# Side-chain swaps in a minibinder against a bacterial chalcone isomerase domain-containing protein

The target is a bacterial chalcone isomerase domain-containing protein.

Target sequence: MPPRPRPSPAPRLPSGGSSLPFPCLRPGKEEEPVRCVRHIGWGLVLFLAALPGAAQGAEVGGVSFVDEAEVGGVRLAVRGCGVLFAFGFIRAYAACFYLPAGVPAEQALAEVPRRLEIEYFRPIAARDFGRATEAGVARNASLAAFERLRPAIEALNALYRDVKPGDRYALAYAPGAGTTLSLNGLPLGTVPGSEFAAALFAIWLGDNPLDPRLKAALRGDP

Starting binder: SRRERRQRRELAEFLAAFPDFLASLPPDADFDAPMADFLKQFPDLTESEDFMDKLIKIYYENQ

This is the structural model for those sequences.
């Protein structure tokens, strides 16, 4: 019998108020969870503002995310964004979470369309994504649920690719259709199941999240 | 360069000390502050992008 994963994730208590006893080998001013826009650059912002249909954006961790996305024909708005600091200080990635307008953060794991978009700052191997997925699901699921979900976890893990800095994954759940993993806008595949989708997104948004500060940021909590 | 030699020396020291550091932590302890304190011993190493990539791999391996 494989040992159960420990409850509660590895210690990743990035200091809550951006308390920074490691004030940055590279000072990062993007430690606050924000939905707010960062400038893209004076000239670029002017061009975007002058072009019809130019997307608005949130800037997080020095990268831009769109304010809206579409999943299963439903318009989603950004709910919140944050940066994951591995071991509390290494900028691992920036992420934004999207829900339909009017859906409160408490419903993030319900049967609603949702999207999590992540831009990575460091190279990560496909196998490591797979291990993190298994561990993250196990932290938030009973042993029985984890065993039920194992085929879906394996299906998702088969879709992962190595990433390099600047690569962007997206997870998009459409009720009735499943969860689609995309790399840099290219769909890699879809894993069906509402139970799996709830378990997968619980890695970031569940009761035992991989990082509680990132969870609060993705929810848009004050 | 001298910086790269210091980083290489510190990497050897880090690899020698890191297993004992991990073993010293309670199973469900907050990792971030102890890790930040531990890394103060390796000021040149923490400026290495290669080291940061190694730490990210360790982070993902120990999920």
């Amino acid at each position: 019998m494989p040992p159960r994963p420990r409850p509660s994730p590895a210690p990743r208590l990035p200091s809550g108020g951006s308390s920074l006893p490691f004030p940055c080998l590279r000072p990062g001013k993007e430690e606050e969870p924000v939905r707010c826009v960062r400038h893209i650059g004076w000239g670029l912002v002017l061009f975007l503002a002058a072009l019809p249909g130019a997307a608005q954006g949130a800037e997080v961790g020095g990268v831009s995310f769109v304010d809206e996305a579409e999943v299963g024909g439903v318009r989603l708005a950004v709910r919140g964004c944050g940066v994951l600091f591995a071991f509390g200080f290494i900028r691992a990635y920036a992420a934004c979470f999207y829900l339909p307008a009017g859906v409160p953060a408490e419903q993030a794991l319900a049967e609603v369309p949702r999207r999590l978009e992540i831009e990575y700052f460091r190279p990560i191997a496909a196998r490591d994504f797979g291990r993190a997925t298994e561990a993250g699901v196990a932290r938030n699921a009973s042993l029985a649920a984890f065993e039920r979900l194992r085929p879906a976890i394996e299906a998702l893990n088969a879709l992962y690719r190595d990433v390099k800095p600047g690569d962007r994954y997206a997870l998009a759940y459409a009720p009735g259709a499943g969860t689609t993993l995309s790399l840099n806008g290219l769909p890699l595949g879809t894993v069906p199941g509402s139970e799996f989708a709830a378990a997968l997104f619980a890695i970031w948004l569940g009761d035992n999240p991989l990082d509680p500060r990132l969870k609060a940021a993705l929810r848009g909590d004050p | 360069s001298r910086r790269e030699r210091r980083q290489r020396r510190e990497l050897a020291e880090f690899l020698a000390a890191f297993p004992d550091f991990l073993a010293s932590l309670p199973p469900d302890a907050d990792f971030d502050a102890p890790m930040a304190d531990f890394l103060k011993q390796f000021p040149d190493l923490t400026e290495s992008e290669d080291f940061m990539d190694k730490l990210i791999k360790i982070y993902y391996e120990n999920q």

All structures and outcomes here are computed, so every statement about binding is a prediction and not a measurement.

## T46->V

Binder T46 lies in a loop and makes no steady contact with the target. The swap is predicted to be tolerated, with essentially no change. The pose shifts, but valine also finds no lasting partner, which probably explains the indifference. The starting design remains the baseline.

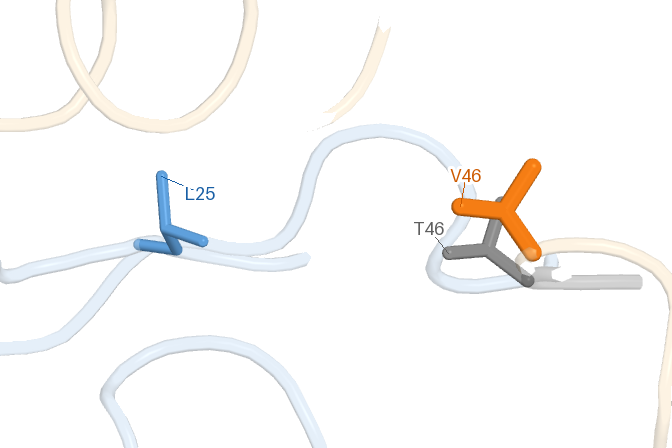
T46->V near target L25, with the old side chain in gray, the new one in orange and target residues in blue. Throughout, dashed lines are the polar contacts of just the one model drawn; the text goes by what most predictions agree on, which may be fewer bonds.

## M35->L/E49->M

M35, in binder helix 2, rests against target F87, while E49, in helix 3, forms a salt bridge with target R122. The pair is predicted to be severely damaging and is dropped. No reliable pose emerges. Methionine cannot replace the salt bridge, but either swap could be responsible.

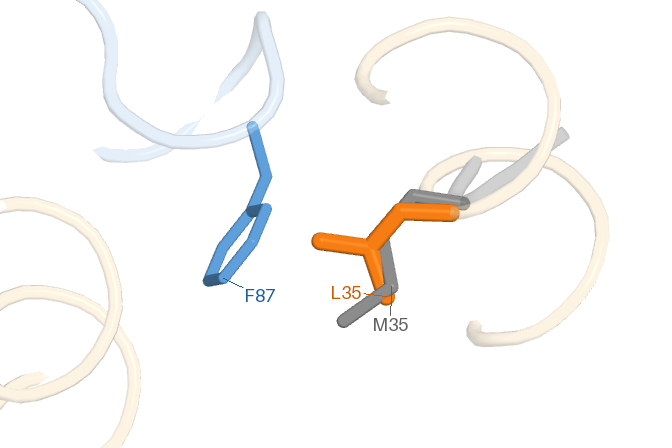
M35->L beside target F87, with the candidate overlaid on the earlier pose.

## A36->V/E49->M

Binder A36, in helix 2, has no stable target contact, and E49 pairs with target R122. Severe damage is predicted, and the baseline stands. Again the binder cannot be placed with confidence. The shared E49->M suggests that the salt bridge matters, although neither candidate isolates that swap.

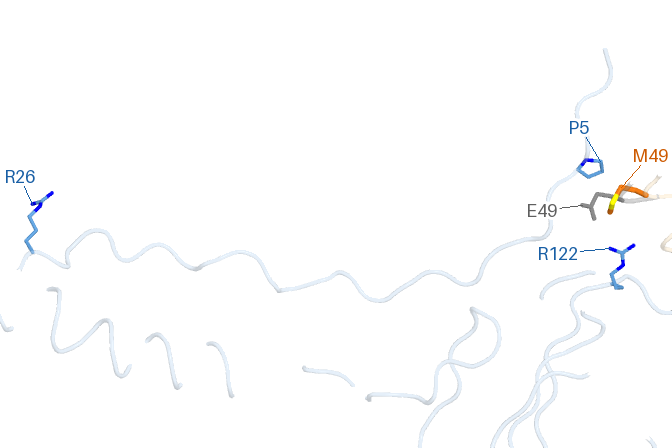
E49->M with target P5, R26 and R122.

## F18->Y/E61->Q

F18, in binder helix 1, makes no lasting target contact. E61, in helix 3, bridges to target R131 but also sits near the like charge of target D128. This candidate is predicted to be strongly advantageous and becomes the baseline.

Y18 packs against target F87 and hydrogen-bonds to its backbone, while Q61 hydrogen-bonds to D128. In the shifted pose, binder F14 and L15 reach F87, F14 also meets target F89, and binder F31 leaves F87. The added hydroxyl and the relief of charge repulsion are both plausible contributors, and their effects cannot be separated.

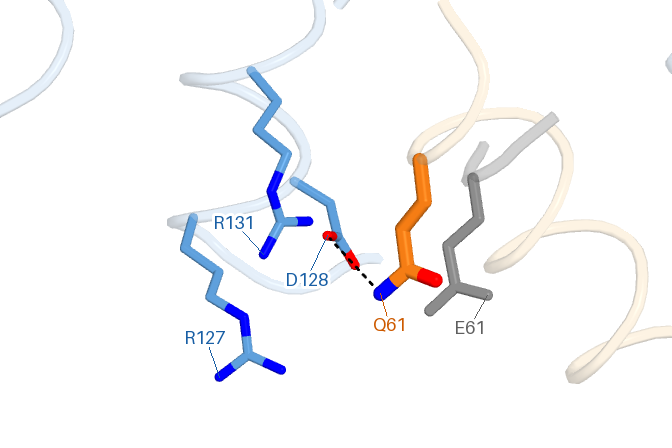
E61->Q with target R127, D128 and R131.

## L55->A

Binder L55, in helix 3, packs against target F87 and I90. The swap is predicted to be highly damaging and is not kept. The pose moves and alanine only grazes these residues, probably because a methyl group is too short to cover their hydrophobic surface.

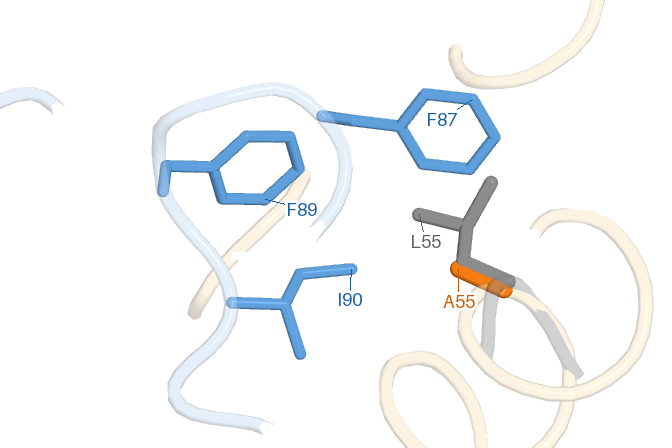
L55->A with target F87, F89 and I90.

## I56->L

Binder I56, in helix 3, contacts target I90, A92, R122 and I124. Leucine is predicted to be tolerated, giving about the same result, so the baseline is unchanged. In a shifted pose it loses I90 but holds the other three, suggesting that a similar hydrophobic volume suffices.

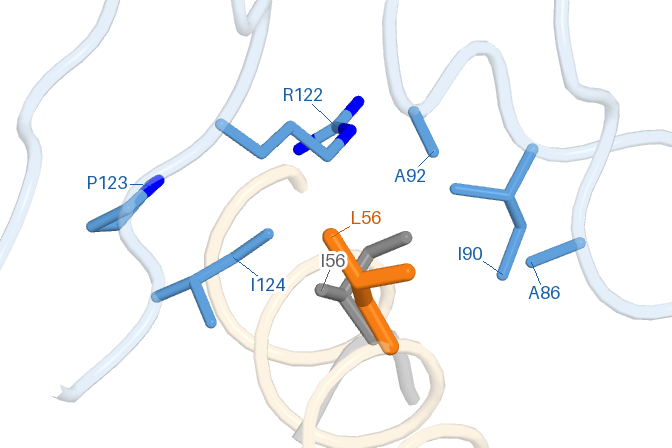
I56->L with target residues including I90, A92, R122 and I124.

## L15->W/Q63->V

L15, in binder helix 1, lies against target F87. The binder's terminal Q63 touches target P3, R4 and A132 and hydrogen-bonds with R4. Together the swaps are predicted to be damaging, and both are discarded.

W15 has no steady partner, and V63 contacts only target A132 and A135. As the pose shifts, binder D32 and M35 gain contact with F87, but F14 loses target F87 and F89, and Y18 loses its hydrogen bond. Losses at either end of the binder could account for the result.

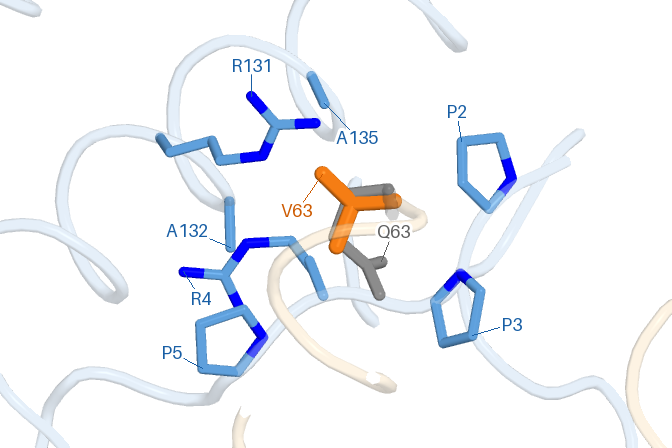
Q63->V with target residues including P3, R4, A132 and A135.

## D28->G

Binder D28 is a loop residue without a steady target partner. The prediction is that glycine is tolerated, with no appreciable change, and the baseline stays. The pose shifts and the G28 backbone hydrogen-bonds to target R12, apparently for little net benefit.

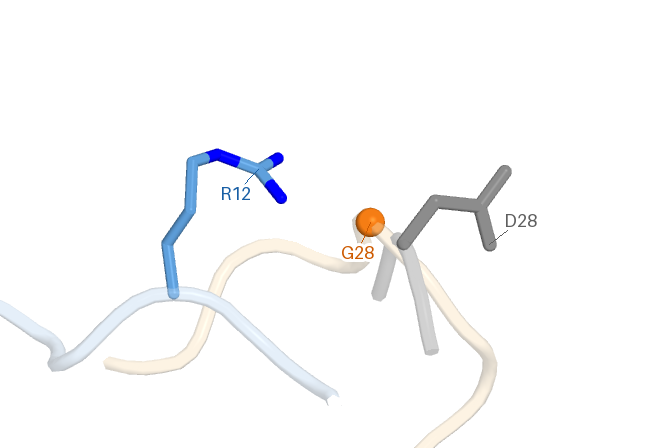
D28->G near target R12.

## K54->L

Binder K54, in helix 3, does not steadily touch the target. The swap is predicted to be advantageous and is carried into the baseline.

L54 has no steady contact either, but the pose changes. Binder F31, M35 and A36 in helix 2 settle onto target F87, while F14 and L15 withdraw from the F87 region. Leucine may act indirectly through the packing of the binder's helices, as its own contacts offer no explanation.

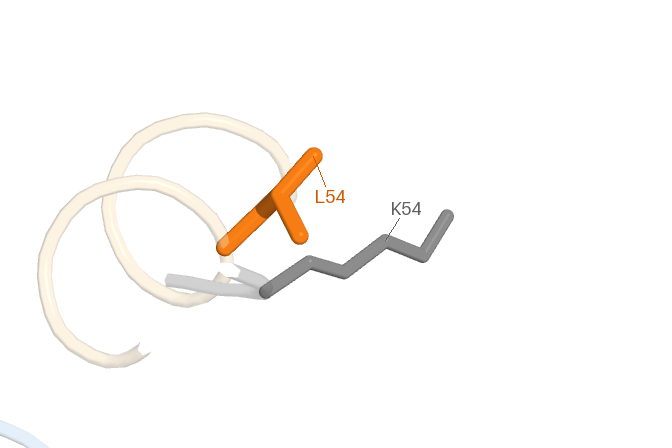
K54->L, with no target residue close enough to be drawn.

## I56->D

Binder I56 still lies against target I90, A92, R122 and I124. Aspartate is predicted to be severely damaging and is rejected. It forms a salt bridge with R122 but gives up the three nonpolar partners. In the altered pose, binder M52, D53 and Y60 also lose packing against target R122, P123 and F129, respectively. One charge pair seems a poor exchange for hydrophobic coverage here.

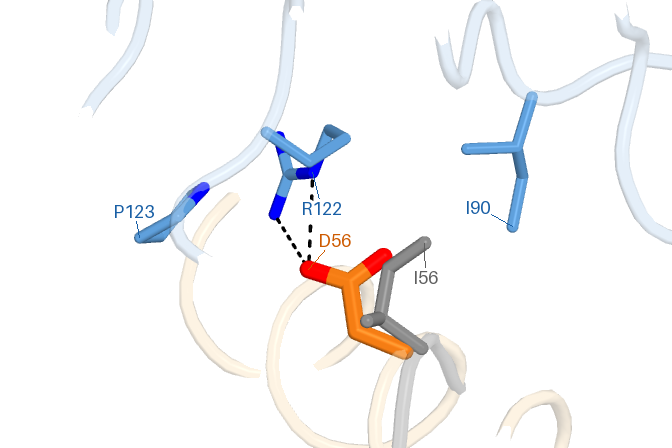
I56->D with target I90, R122 and P123, with the old binder overlaid on the new pose.

## A36->N

In this baseline, binder A36 packs against target F87. Asparagine is predicted to be damaging, so alanine stays. N36 makes no steady contact, and binder F31, M35 and L39 also leave F87 as F14 and L15 return to it. A larger, polar side chain probably fits poorly where helix 2 meets the aromatic ring.

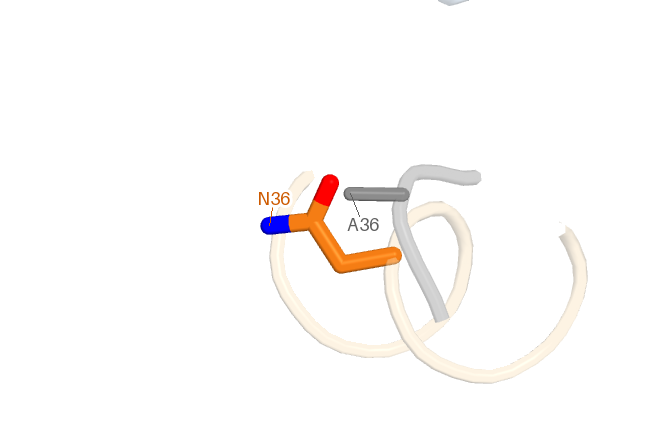
A36->N, with the old binder overlaid on the new pose and no target residue close enough to be drawn.

## D32->W/Y60->H

D32, in binder helix 2, only brushes target F87, whereas Y60, in helix 3, packs against target I124, D128, F129 and A132. The combination is predicted to be highly damaging and is not adopted. No dependable pose is found. Histidine may cover the Y60 site poorly, or tryptophan may crowd helix 2, and this candidate cannot distinguish the two.

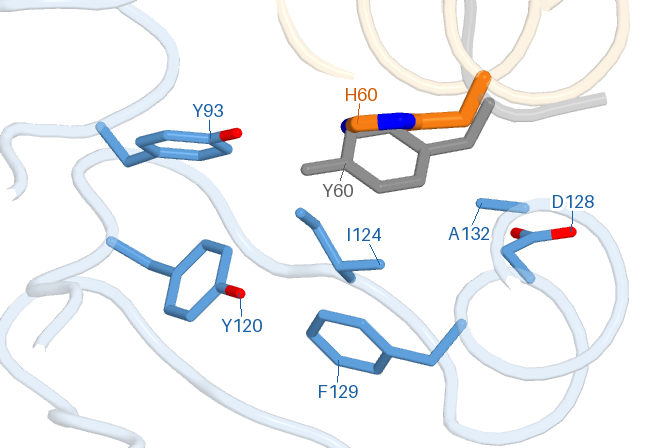
Y60->H with target residues including I124, D128, F129 and A132.

## M52->K

Binder M52, in helix 3, contacts target I90 and R122. This swap is predicted to be advantageous and enters the baseline. The pose shifts and K52 keeps both contacts, presumably through its aliphatic stem. It also places a positive charge near R122, so the contacts do not readily explain the gain.

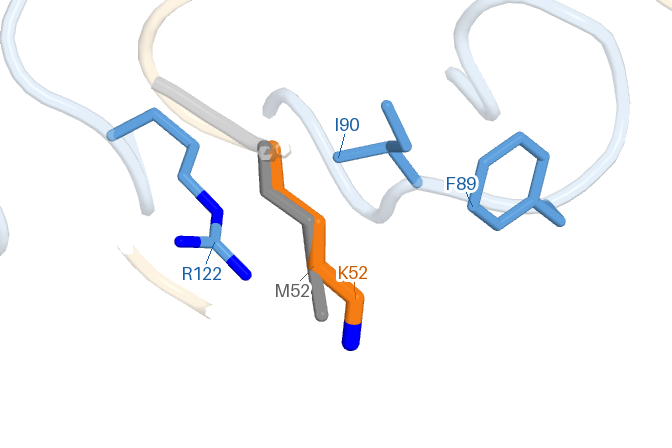
M52->K with target F89, I90 and R122, with the old binder overlaid on the new pose.

## L55->I

Binder L55 now touches target F87, F89 and I90. The isomer is predicted to be damaging, and leucine is retained. In the shifted pose, I55 keeps F87 and I90 but misses F89. Together with the alanine result, this suggests that both size and shape matter here.

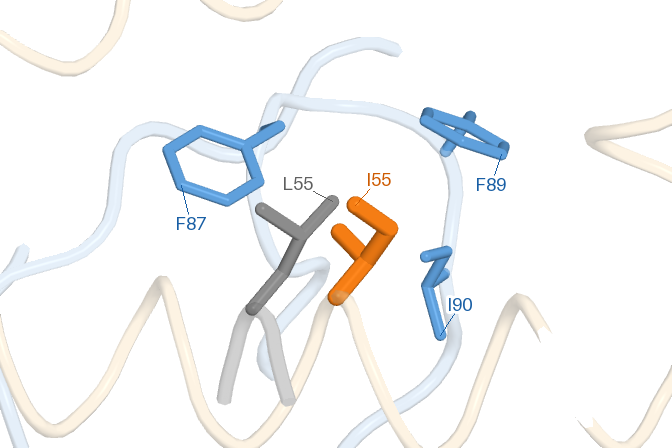
L55->I with target F87, F89 and I90.

## Q63->E

In the current baseline, binder Q63 rests on target A132. The candidate is set aside because glutamate is predicted to be damaging. E63 makes the same contact, which leaves the cause unclear, although a charge beside a nonpolar residue may be unfavorable.

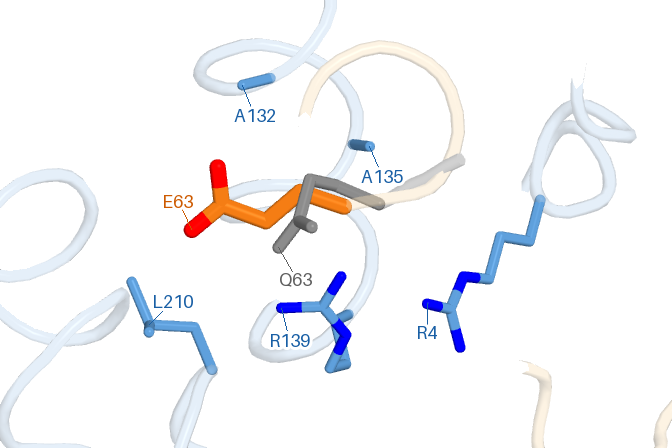
Q63->E with target R4, A132, A135, R139 and L210.

## P26->K/K52->H

Binder P26 is a loop residue with no steady target contact. K52 packs against target I90 and R122, close to the arginine's charge. The pair is predicted to be damaging and is not carried forward.

K26 has no lasting partner, while H52 keeps both contacts and adds a hydrogen bond to R122. The pose shifts, however, and binder L55 loses target F89. That loss, or a looser loop without proline, may outweigh the new bond, but neither swap is tested alone.

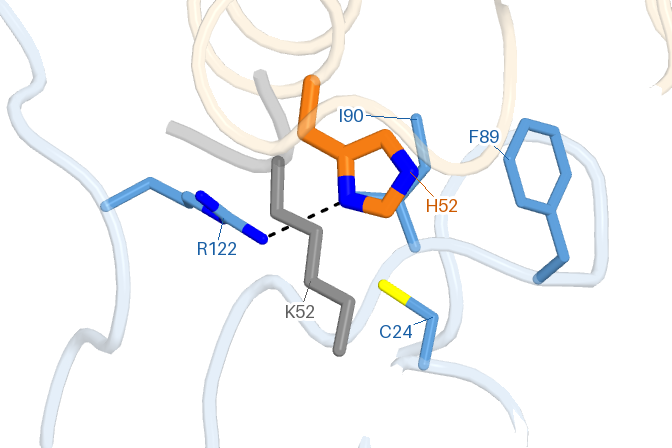
K52->H with target C24, F89, I90 and R122.

## I56->L

In the updated baseline, binder I56 retains its contacts with target I90, A92, R122 and I124. Leucine is again predicted to be tolerated, with little net change, and isoleucine is kept. The pose shifts and only the I90 contact is lost from this position, consistent with a site that accepts either hydrophobic isomer.

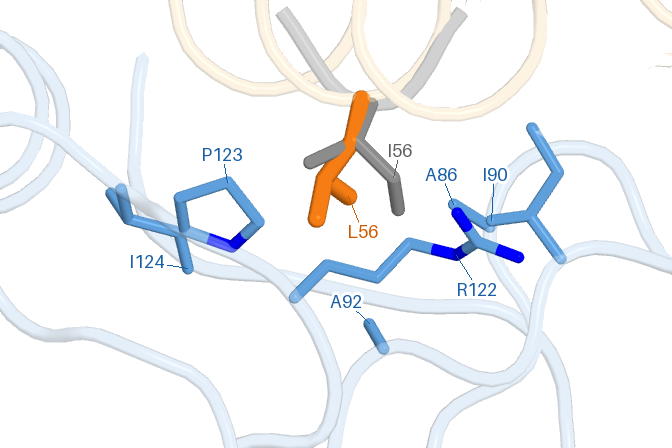
I56->L with target A86, I90, A92, R122, P123 and I124.

## The design carrying F18->Y/M52->K/K54->L/E61->Q

The best design carries these four swaps. It has a confidently modeled interface and is predicted to bind far better than the start.

Final binder: SRRERRQRRELAEFLAAYPDFLASLPPDADFDAPMADFLKQFPDLTESEDFKDLLIKIYYQNQ

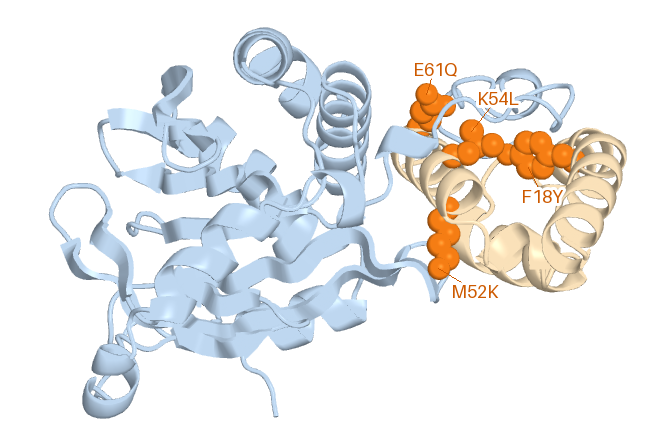
The whole final complex, with the target in pale blue, the binder in pale orange and the side chains that differ from the start as orange spheres.

## What the predictions favor against this target

The predictions favor hydrophobic coverage of target F87, F89 and I90. Binder F31, M35, A36 and L39 gather around F87, and L55 spans all three. Position 55 prefers leucine to alanine or isoleucine, and position 36 prefers alanine to asparagine. Position 56 accepts isoleucine or leucine, but not aspartate. Binder Y59 covers target L84, A86 and F87, while Y60 covers target I124, D128, F129 and A132. Y60 is worth preserving, although it is only changed in a pair.

Among the polar contacts, binder E49 and D53 pair with target R122, and binder K57 and Q61 engage target D128. Removing the E49 charge appears risky, again on evidence from paired swaps. Q61 arrives together with Y18, which finally rests on target P9 and A10 instead of F87. Lysine at 52 and leucine at 54 are favored for reasons their own contacts do not reveal, and position 63 prefers glutamine to glutamate. Loop positions 28 and 46 tolerate the swaps tried. The main thing to avoid is trading established hydrophobic packing for a single new polar contact.